# An antibody Fv against the flagellar protein FliS

The surface that this antibody Fv covers on FliS, a flagellar protein from Exiguobacterium, is built from helices and the short loops between them. Aromatic and aliphatic side chains lie among amides and a few charged groups. All structures here are computed, and each verdict rests on a prediction about the interface, not on a measurement of binding.

Target sequence: MTEQELYAMTPQQLTEVMLTGLVLQYDRAILARDTNRFDEVNERLQKAYQLLDKLQAGLHDDGGIITAQLDALYHYLAEQTLQVYMTPAVLDELLELAEDLRVTWQAAQTVDRPLVRAAHHQRYEGMEYE

Starting heavy and light chains: VH: QVQLQQSGAELVRPGTSVKISCKASGYNFDMGSSGWVKQRPGHGLEWIGDIENLFGSTNYNEKFKGKATLTADTSSSTAYMQLSSLTSEDSAVYFCATNFQFKDYWGQGTTLTVSS VL: DIQMTQSSSSFSVSLGDRTTITCKASEDIKKYVAWFQQKPGNAPRLLISGASALATGVPSRFSGSGSGKDYTLSITSLQTEDVATYYCQQNHKYPLTFGGGTKLEIK

Residues are numbered sequentially along each chain, not by an antibody convention. Binder residues are labelled heavy or light, and all others belong to FliS.

At the start, heavy Phe55 lies against Tyr49, His75, Ala78, Glu79 and Leu82, while heavy Phe102 meets Phe38, Val41, Asn42, Leu45 and Tyr85. The light chain covers Arg33, Asn36 and the stretch from Met86 to Ala89. Each mutant is made from the best design so far, the incumbent, and is compared with it.

## Heavy F55L

The swap F55L in heavy CDR-H2 is predicted to destabilize the complex severely. The mutant has no reliable pose, so its contacts cannot be read. The original ring spans a patch from Tyr49 to Leu82, and leucine, though hydrophobic, probably lacks the broad, flat face needed to cover it. The starting design remains the incumbent.

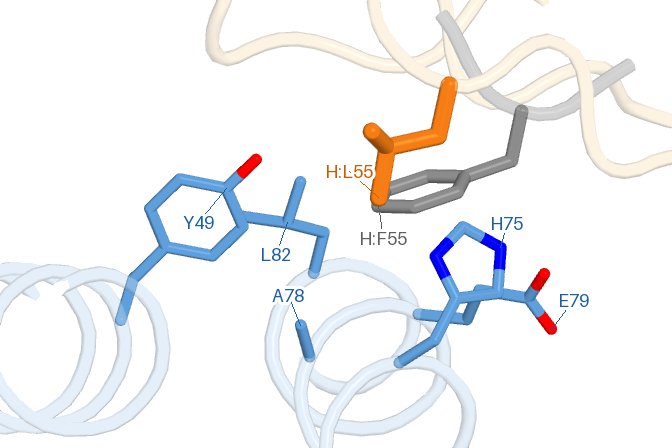
Heavy F55L beside Tyr49, His75, Ala78, Glu79 and Leu82, with the old side chain gray, the new one orange and target residues blue. The close-ups each come from a single predicted structure, whose polar contacts are dashed; the text goes by what most predictions agree on, which may be fewer bonds.

## Heavy S33R and D50E

With heavy S33R and D50E, the modelled interaction gets much weaker. Both original side chains are short and rest against Met86, and the mutant cannot be placed with confidence. Longer, charged replacements may crowd the methionine, although either swap could be responsible. Neither is kept.

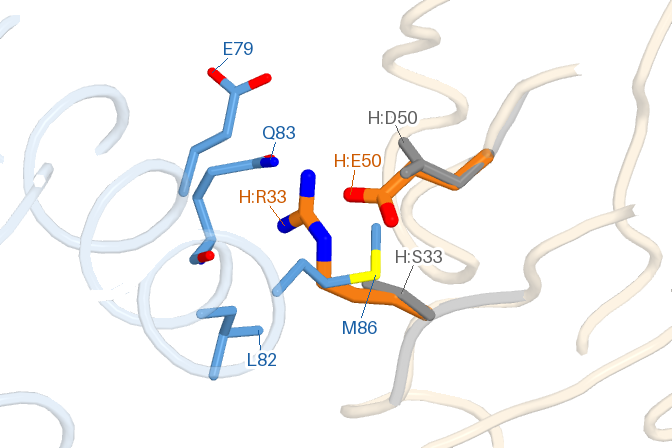
Heavy S33R and D50E, laid onto the earlier design's pose, with Glu79, Leu82, Gln83 and Met86.

## Heavy F100Y

Heavy F100Y, in CDR-H3, is expected to enhance affinity, and the mutant becomes the incumbent. Neither ring makes steady contact with FliS, so the contacts do not explain the gain. The added hydroxyl might help settle the loop that carries heavy Phe102, but that is conjecture.

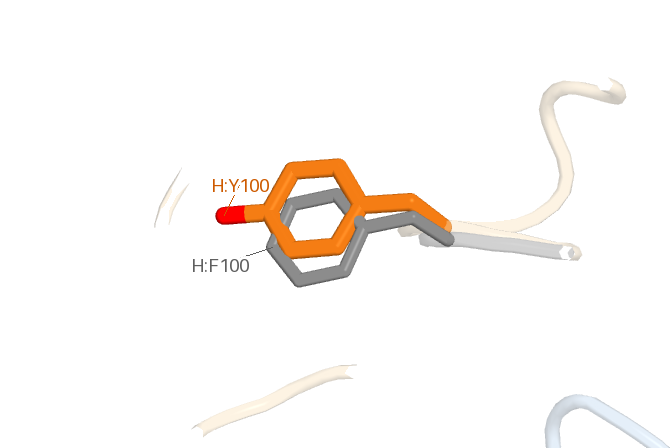
Heavy F100Y, with no target residue close enough to be drawn.

## Heavy S33G and light Y94H

Combining heavy S33G with light Y94H is expected to reduce affinity. Glycine only grazes Met86, against which the serine packed. The histidine keeps the tyrosine's hydrogen bond to Gln83 but gives up its packing on Gln83 and Thr87. Both swaps thin the interface, and this mutant cannot apportion the cost. The incumbent stands.

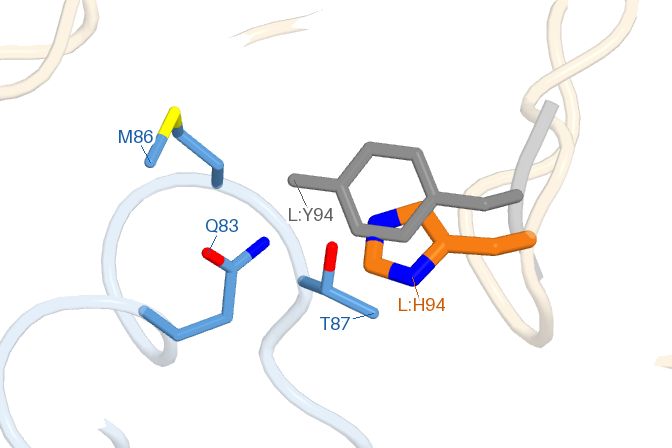
Light Y94H with Gln83, Met86 and Thr87.

## Heavy F55L and F102R

Heavy F55L together with F102R is predicted to destabilize the complex greatly, and is dropped. No dependable pose emerges. Arginine would bring a charge into the largely nonpolar site formed by Phe38, Val41, Leu45 and Tyr85, which seems a poor match. However, F55L alone already causes a large predicted loss, so the arginine's own effect is unknown.

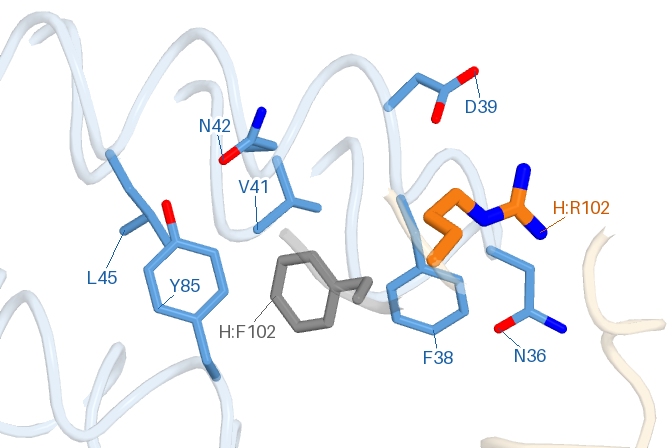
Heavy F102R, laid onto the earlier design's pose, with Phe38, Val41, Asn42, Leu45 and Tyr85.

## Heavy S57L and F102Y

When heavy S57L accompanies F102Y, the modelled interaction gets far weaker, and the incumbent stays. The pose is again uncertain. Leucine cannot reproduce the hydrogen bond from heavy Ser57 to Glu79, and tyrosine adds a hydroxyl to a ring already surrounded by target side chains. Either could disturb the fit.

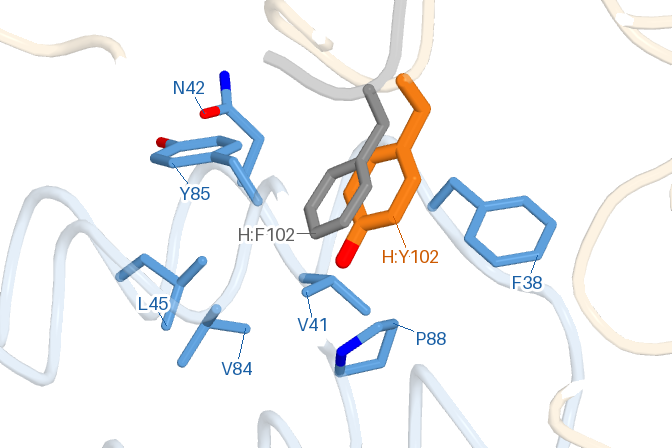
Heavy F102Y with Phe38, Val41, Asn42, Leu45 and Tyr85.

## Light H92L and Y94H

The CDR-L3 swaps light H92L and Y94H are predicted to stabilize the complex, and both pass into the new incumbent. Light Leu92 brushes Thr87 and Ala89, where the histidine brushed only Ala89. Light His94 makes just glancing contact with Gln83 and Thr87, without the tyrosine's hydrogen bond.

Such sparse contacts do not account for the gain. They do show that Y94H can belong to a favorable pair, which casts some suspicion on heavy S33G in the earlier mutant.

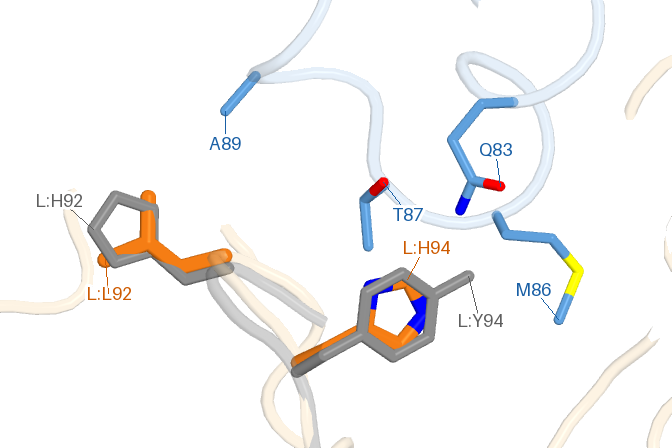
Light H92L and Y94H with Gln83, Met86, Thr87 and Ala89.

## Heavy D50T and S57P

Heavy D50T with S57P is expected to reduce affinity sharply, so neither is carried forward. The model finds no convincing pose. Threonine puts a branched side chain next to Met86, while proline removes the hydroxyl that bonds to Glu79 and constrains the CDR-H2 backbone. Both mutants that replace heavy Ser57 fare badly, but each includes another swap.

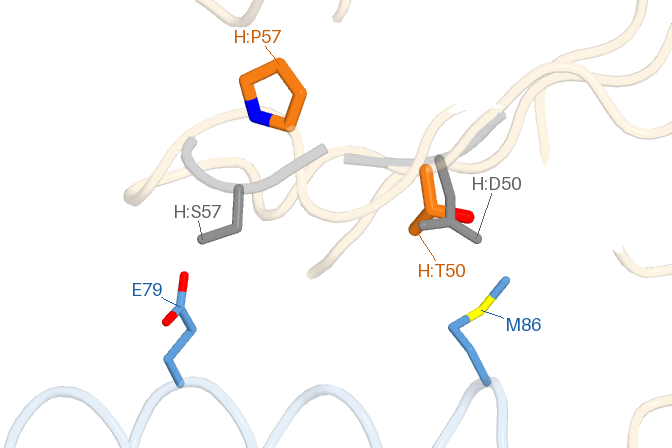
Heavy D50T and S57P, laid onto the earlier design's pose, with Glu79 and Met86.

## Heavy E52L and L54K

With heavy E52L and L54K, the modelled interaction gets stronger, and this mutant takes over as the incumbent. Heavy Glu52 packed on Glu79 and Leu82 and bonded to the Gln83 backbone, but it held a negative charge close to that of Glu79. Leucine removes the clash of charges and packs against Glu79, Leu82, Gln83 and Met86.

Heavy Lys54 forms a hydrogen bond to Tyr49, which the former leucine hardly reached. Elsewhere, heavy Gln101 loses its bond to Asn42. Relief of repulsion and wider nonpolar packing plausibly contribute, though the two swaps share the result.

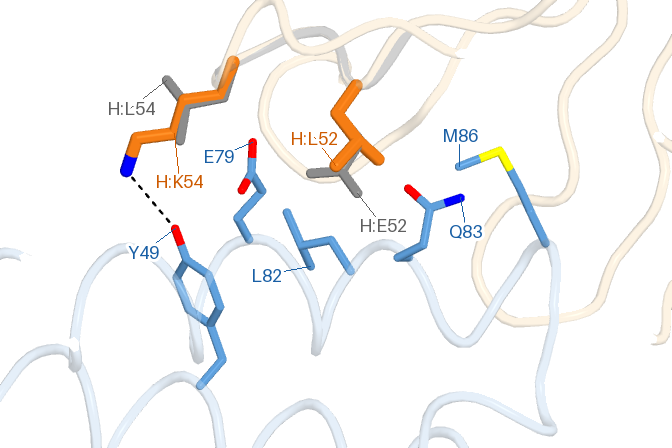
Heavy E52L and L54K with Tyr49, Glu79, Leu82, Gln83 and Met86.

## Light Y32N and S49M

Light Y32N and S49M leave predicted affinity about the same. Light Tyr32 bonds to Arg33 and packs on Arg33, Pro88 and Ala89, whereas the smaller asparagine merely skims the last two. In the framework, methionine packs on Phe38, which the serine scarcely touched. A loss and a gain may cancel, or both may be minor. The incumbent is retained.

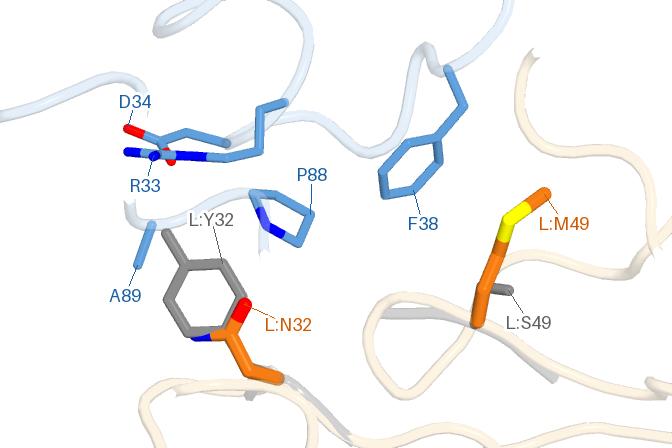
Light Y32N and S49M with Arg33, Phe38, Pro88 and Ala89.

## Heavy L52M and light S49N

The modelled interaction is essentially unchanged by heavy L52M with light S49N, and neither is adopted. Methionine keeps the packing on Glu79, Leu82 and Gln83 but not on Met86, and the asparagine reaches Phe38. Heavy Gln101 gains contact with Tyr85, while light Asn91 loses its hydrogen bond to the Met86 backbone. Heavy position 52 appears to accept more than one uncharged, hydrophobic side chain.

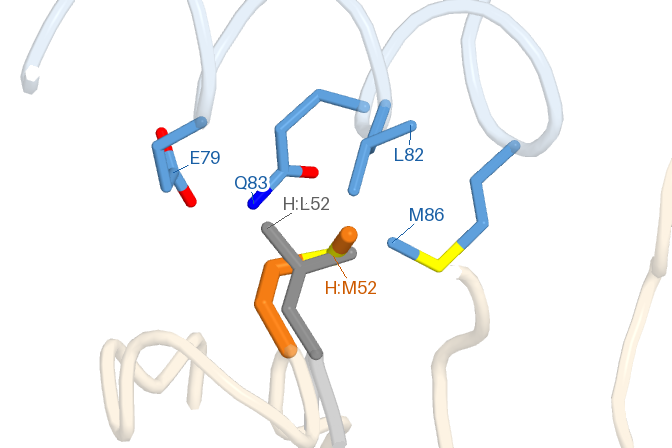
Heavy L52M with Glu79, Leu82, Gln83 and Met86.

## Heavy K54L and light Y32H

Heavy K54L paired with light Y32H makes no appreciable difference to predicted stability. The restored leucine gives up the hydrogen bond to Tyr49, and the histidine packs on Pro88 and Ala89 but leaves Arg33. Neither lost bond seems essential. This hints that E52L mattered more than L54K, though the light-chain swap prevents a clean comparison. The incumbent holds.

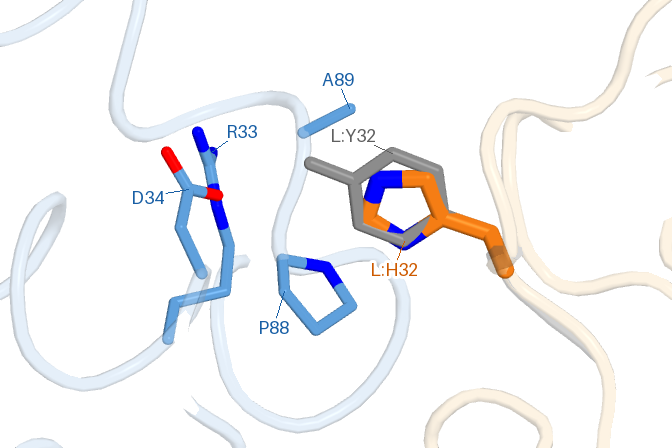
Light Y32H with Arg33, Pro88 and Ala89.

## Heavy K54W and F102L

Heavy K54W plus F102L is predicted to destabilize the complex and is set aside. Tryptophan finds no steady contact in place of the bond to Tyr49. Leucine still meets Phe38, Val41 and Tyr85, but no longer Asn42 or Leu45. Hydrogen bonds from the light Gly50 backbone to Asn36 and from light Asn91 to the Met86 backbone also disappear.

Since the lysine's bond seems dispensable, incomplete filling of the site around heavy position 102 is a likely cause, although the bulky tryptophan may contribute.

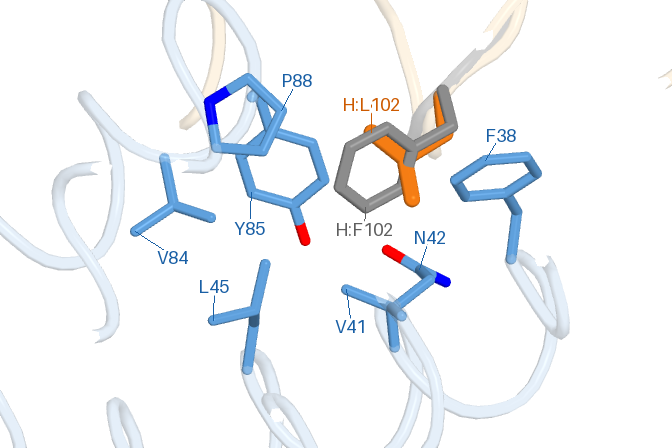
Heavy F102L with Phe38, Val41, Asn42, Leu45 and Tyr85.

## Light Y32F

Expected affinity holds roughly steady with light Y32F, and the incumbent keeps its tyrosine. Phenylalanine preserves the packing on Arg33, Pro88 and Ala89 but cannot hydrogen-bond to Arg33. The bond from light Asn91 to the Met86 backbone lapses too. This single swap is the clearest sign that the hydroxyl contributes little.

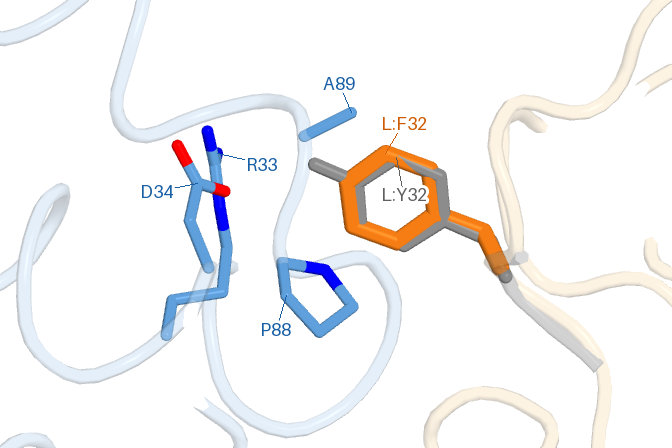
Light Y32F with Arg33, Pro88 and Ala89.

## Heavy F55W and F102Y

The modelled interaction gets weaker with heavy F55W and F102Y, and both are discarded. Tryptophan covers the same target residues as heavy Phe55, whereas tyrosine, like leucine before it, loses Asn42 and Leu45. Light His94 gains packing on Thr87, but heavy Leu52 and light Asn91 lose their contacts with Met86.

The repeated pattern suggests that this site suits phenylalanine's particular shape, though the larger ring at heavy position 55 could also shift the fit.

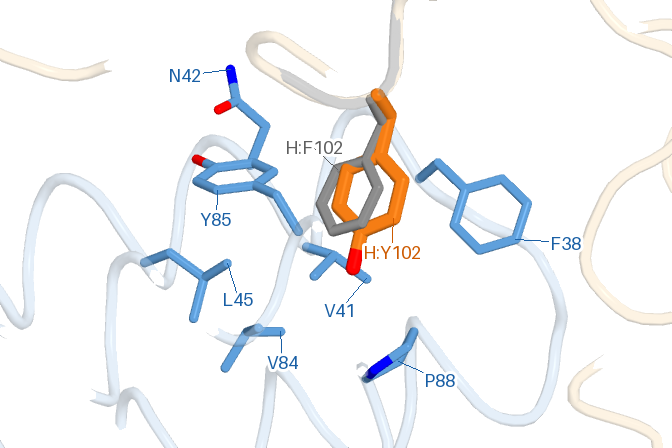
Heavy F102Y among Phe38, Val41, Asn42, Leu45 and Tyr85.

## Heavy M31K

Heavy M31K, in CDR-H1, is predicted to be about neutral. The lysine still packs on Tyr49, presumably through its hydrocarbon stem, but leaves Leu82, and heavy Lys54 loses its bond to Tyr49. The position seems exposed enough to accommodate a charge. The incumbent keeps methionine.

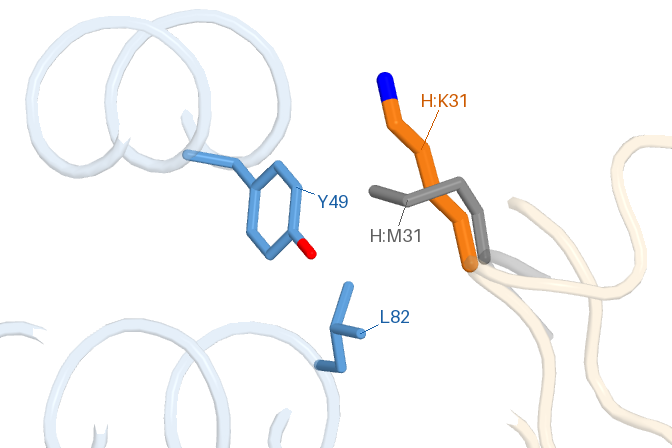
Heavy M31K with Tyr49 and Leu82.

## Light L92F

Light L92F has little effect on the modelled interaction and is not taken up. The ring packs on Ala89, where leucine only brushed Thr87 and Ala89. Firmer contact with so small a side chain apparently adds little.

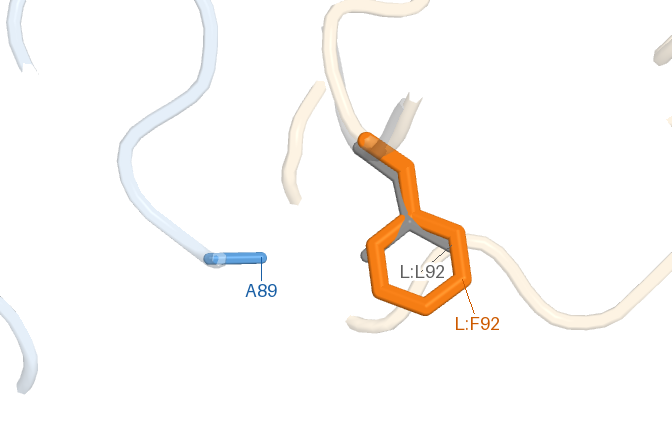
Light L92F with Ala89.

## The resulting design

The best design carries heavy E52L, L54K and F100Y with light H92L and Y94H. It is predicted to form a far more stable complex than the starting Fv, and its interface is modelled with confidence.

Final heavy and light chains: VH: QVQLQQSGAELVRPGTSVKISCKASGYNFDMGSSGWVKQRPGHGLEWIGDILNKFGSTNYNEKFKGKATLTADTSSSTAYMQLSSLTSEDSAVYFCATNYQFKDYWGQGTTLTVSS VL: DIQMTQSSSSFSVSLGDRTTITCKASEDIKKYVAWFQQKPGNAPRLLISGASALATGVPSRFSGSGSGKDYTLSITSLQTEDVATYYCQQNLKHPLTFGGGTKLEIK

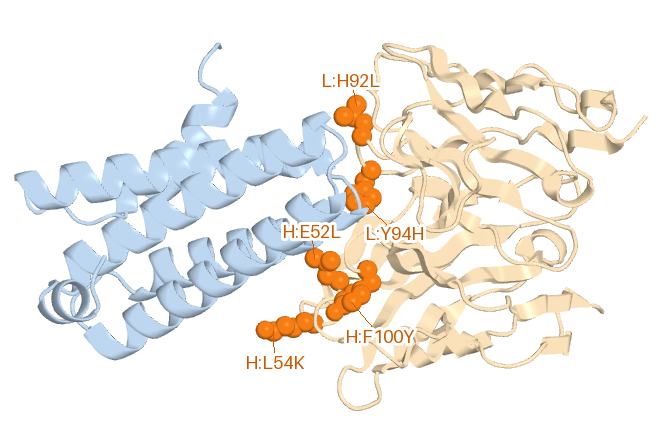
The whole final complex, with FliS pale blue, the Fv pale orange and side chains that differ from the start as orange spheres.

## What FliS asks of a binder

The predictions favor an interface carried by two aromatic rings: heavy Phe55 across the patch from Tyr49 to Leu82, and heavy Phe102 among Phe38, Val41, Asn42, Leu45 and Tyr85. The evidence is direct for the first and comes from paired swaps for the second. Beside Glu79, they favor leucine or methionine at heavy position 52 and a small hydrogen-bonding serine at 57. Against Met86, they favor keeping the short heavy Ser33 and Asp50.

Tyrosine is preferred at heavy position 100, as is the pairing of light Leu92 with His94, for reasons the contacts leave open. Heavy position 31 and light positions 32, 49 and 92 tolerate some variety, and the hydrogen bonds to Arg33 and Tyr49 appear optional.

The models argue against shrinking either anchoring ring to leucine and, less directly, against a hydroxyl or charge at heavy position 102, long charged side chains beside Met86, and an acid at heavy position 52 facing Glu79.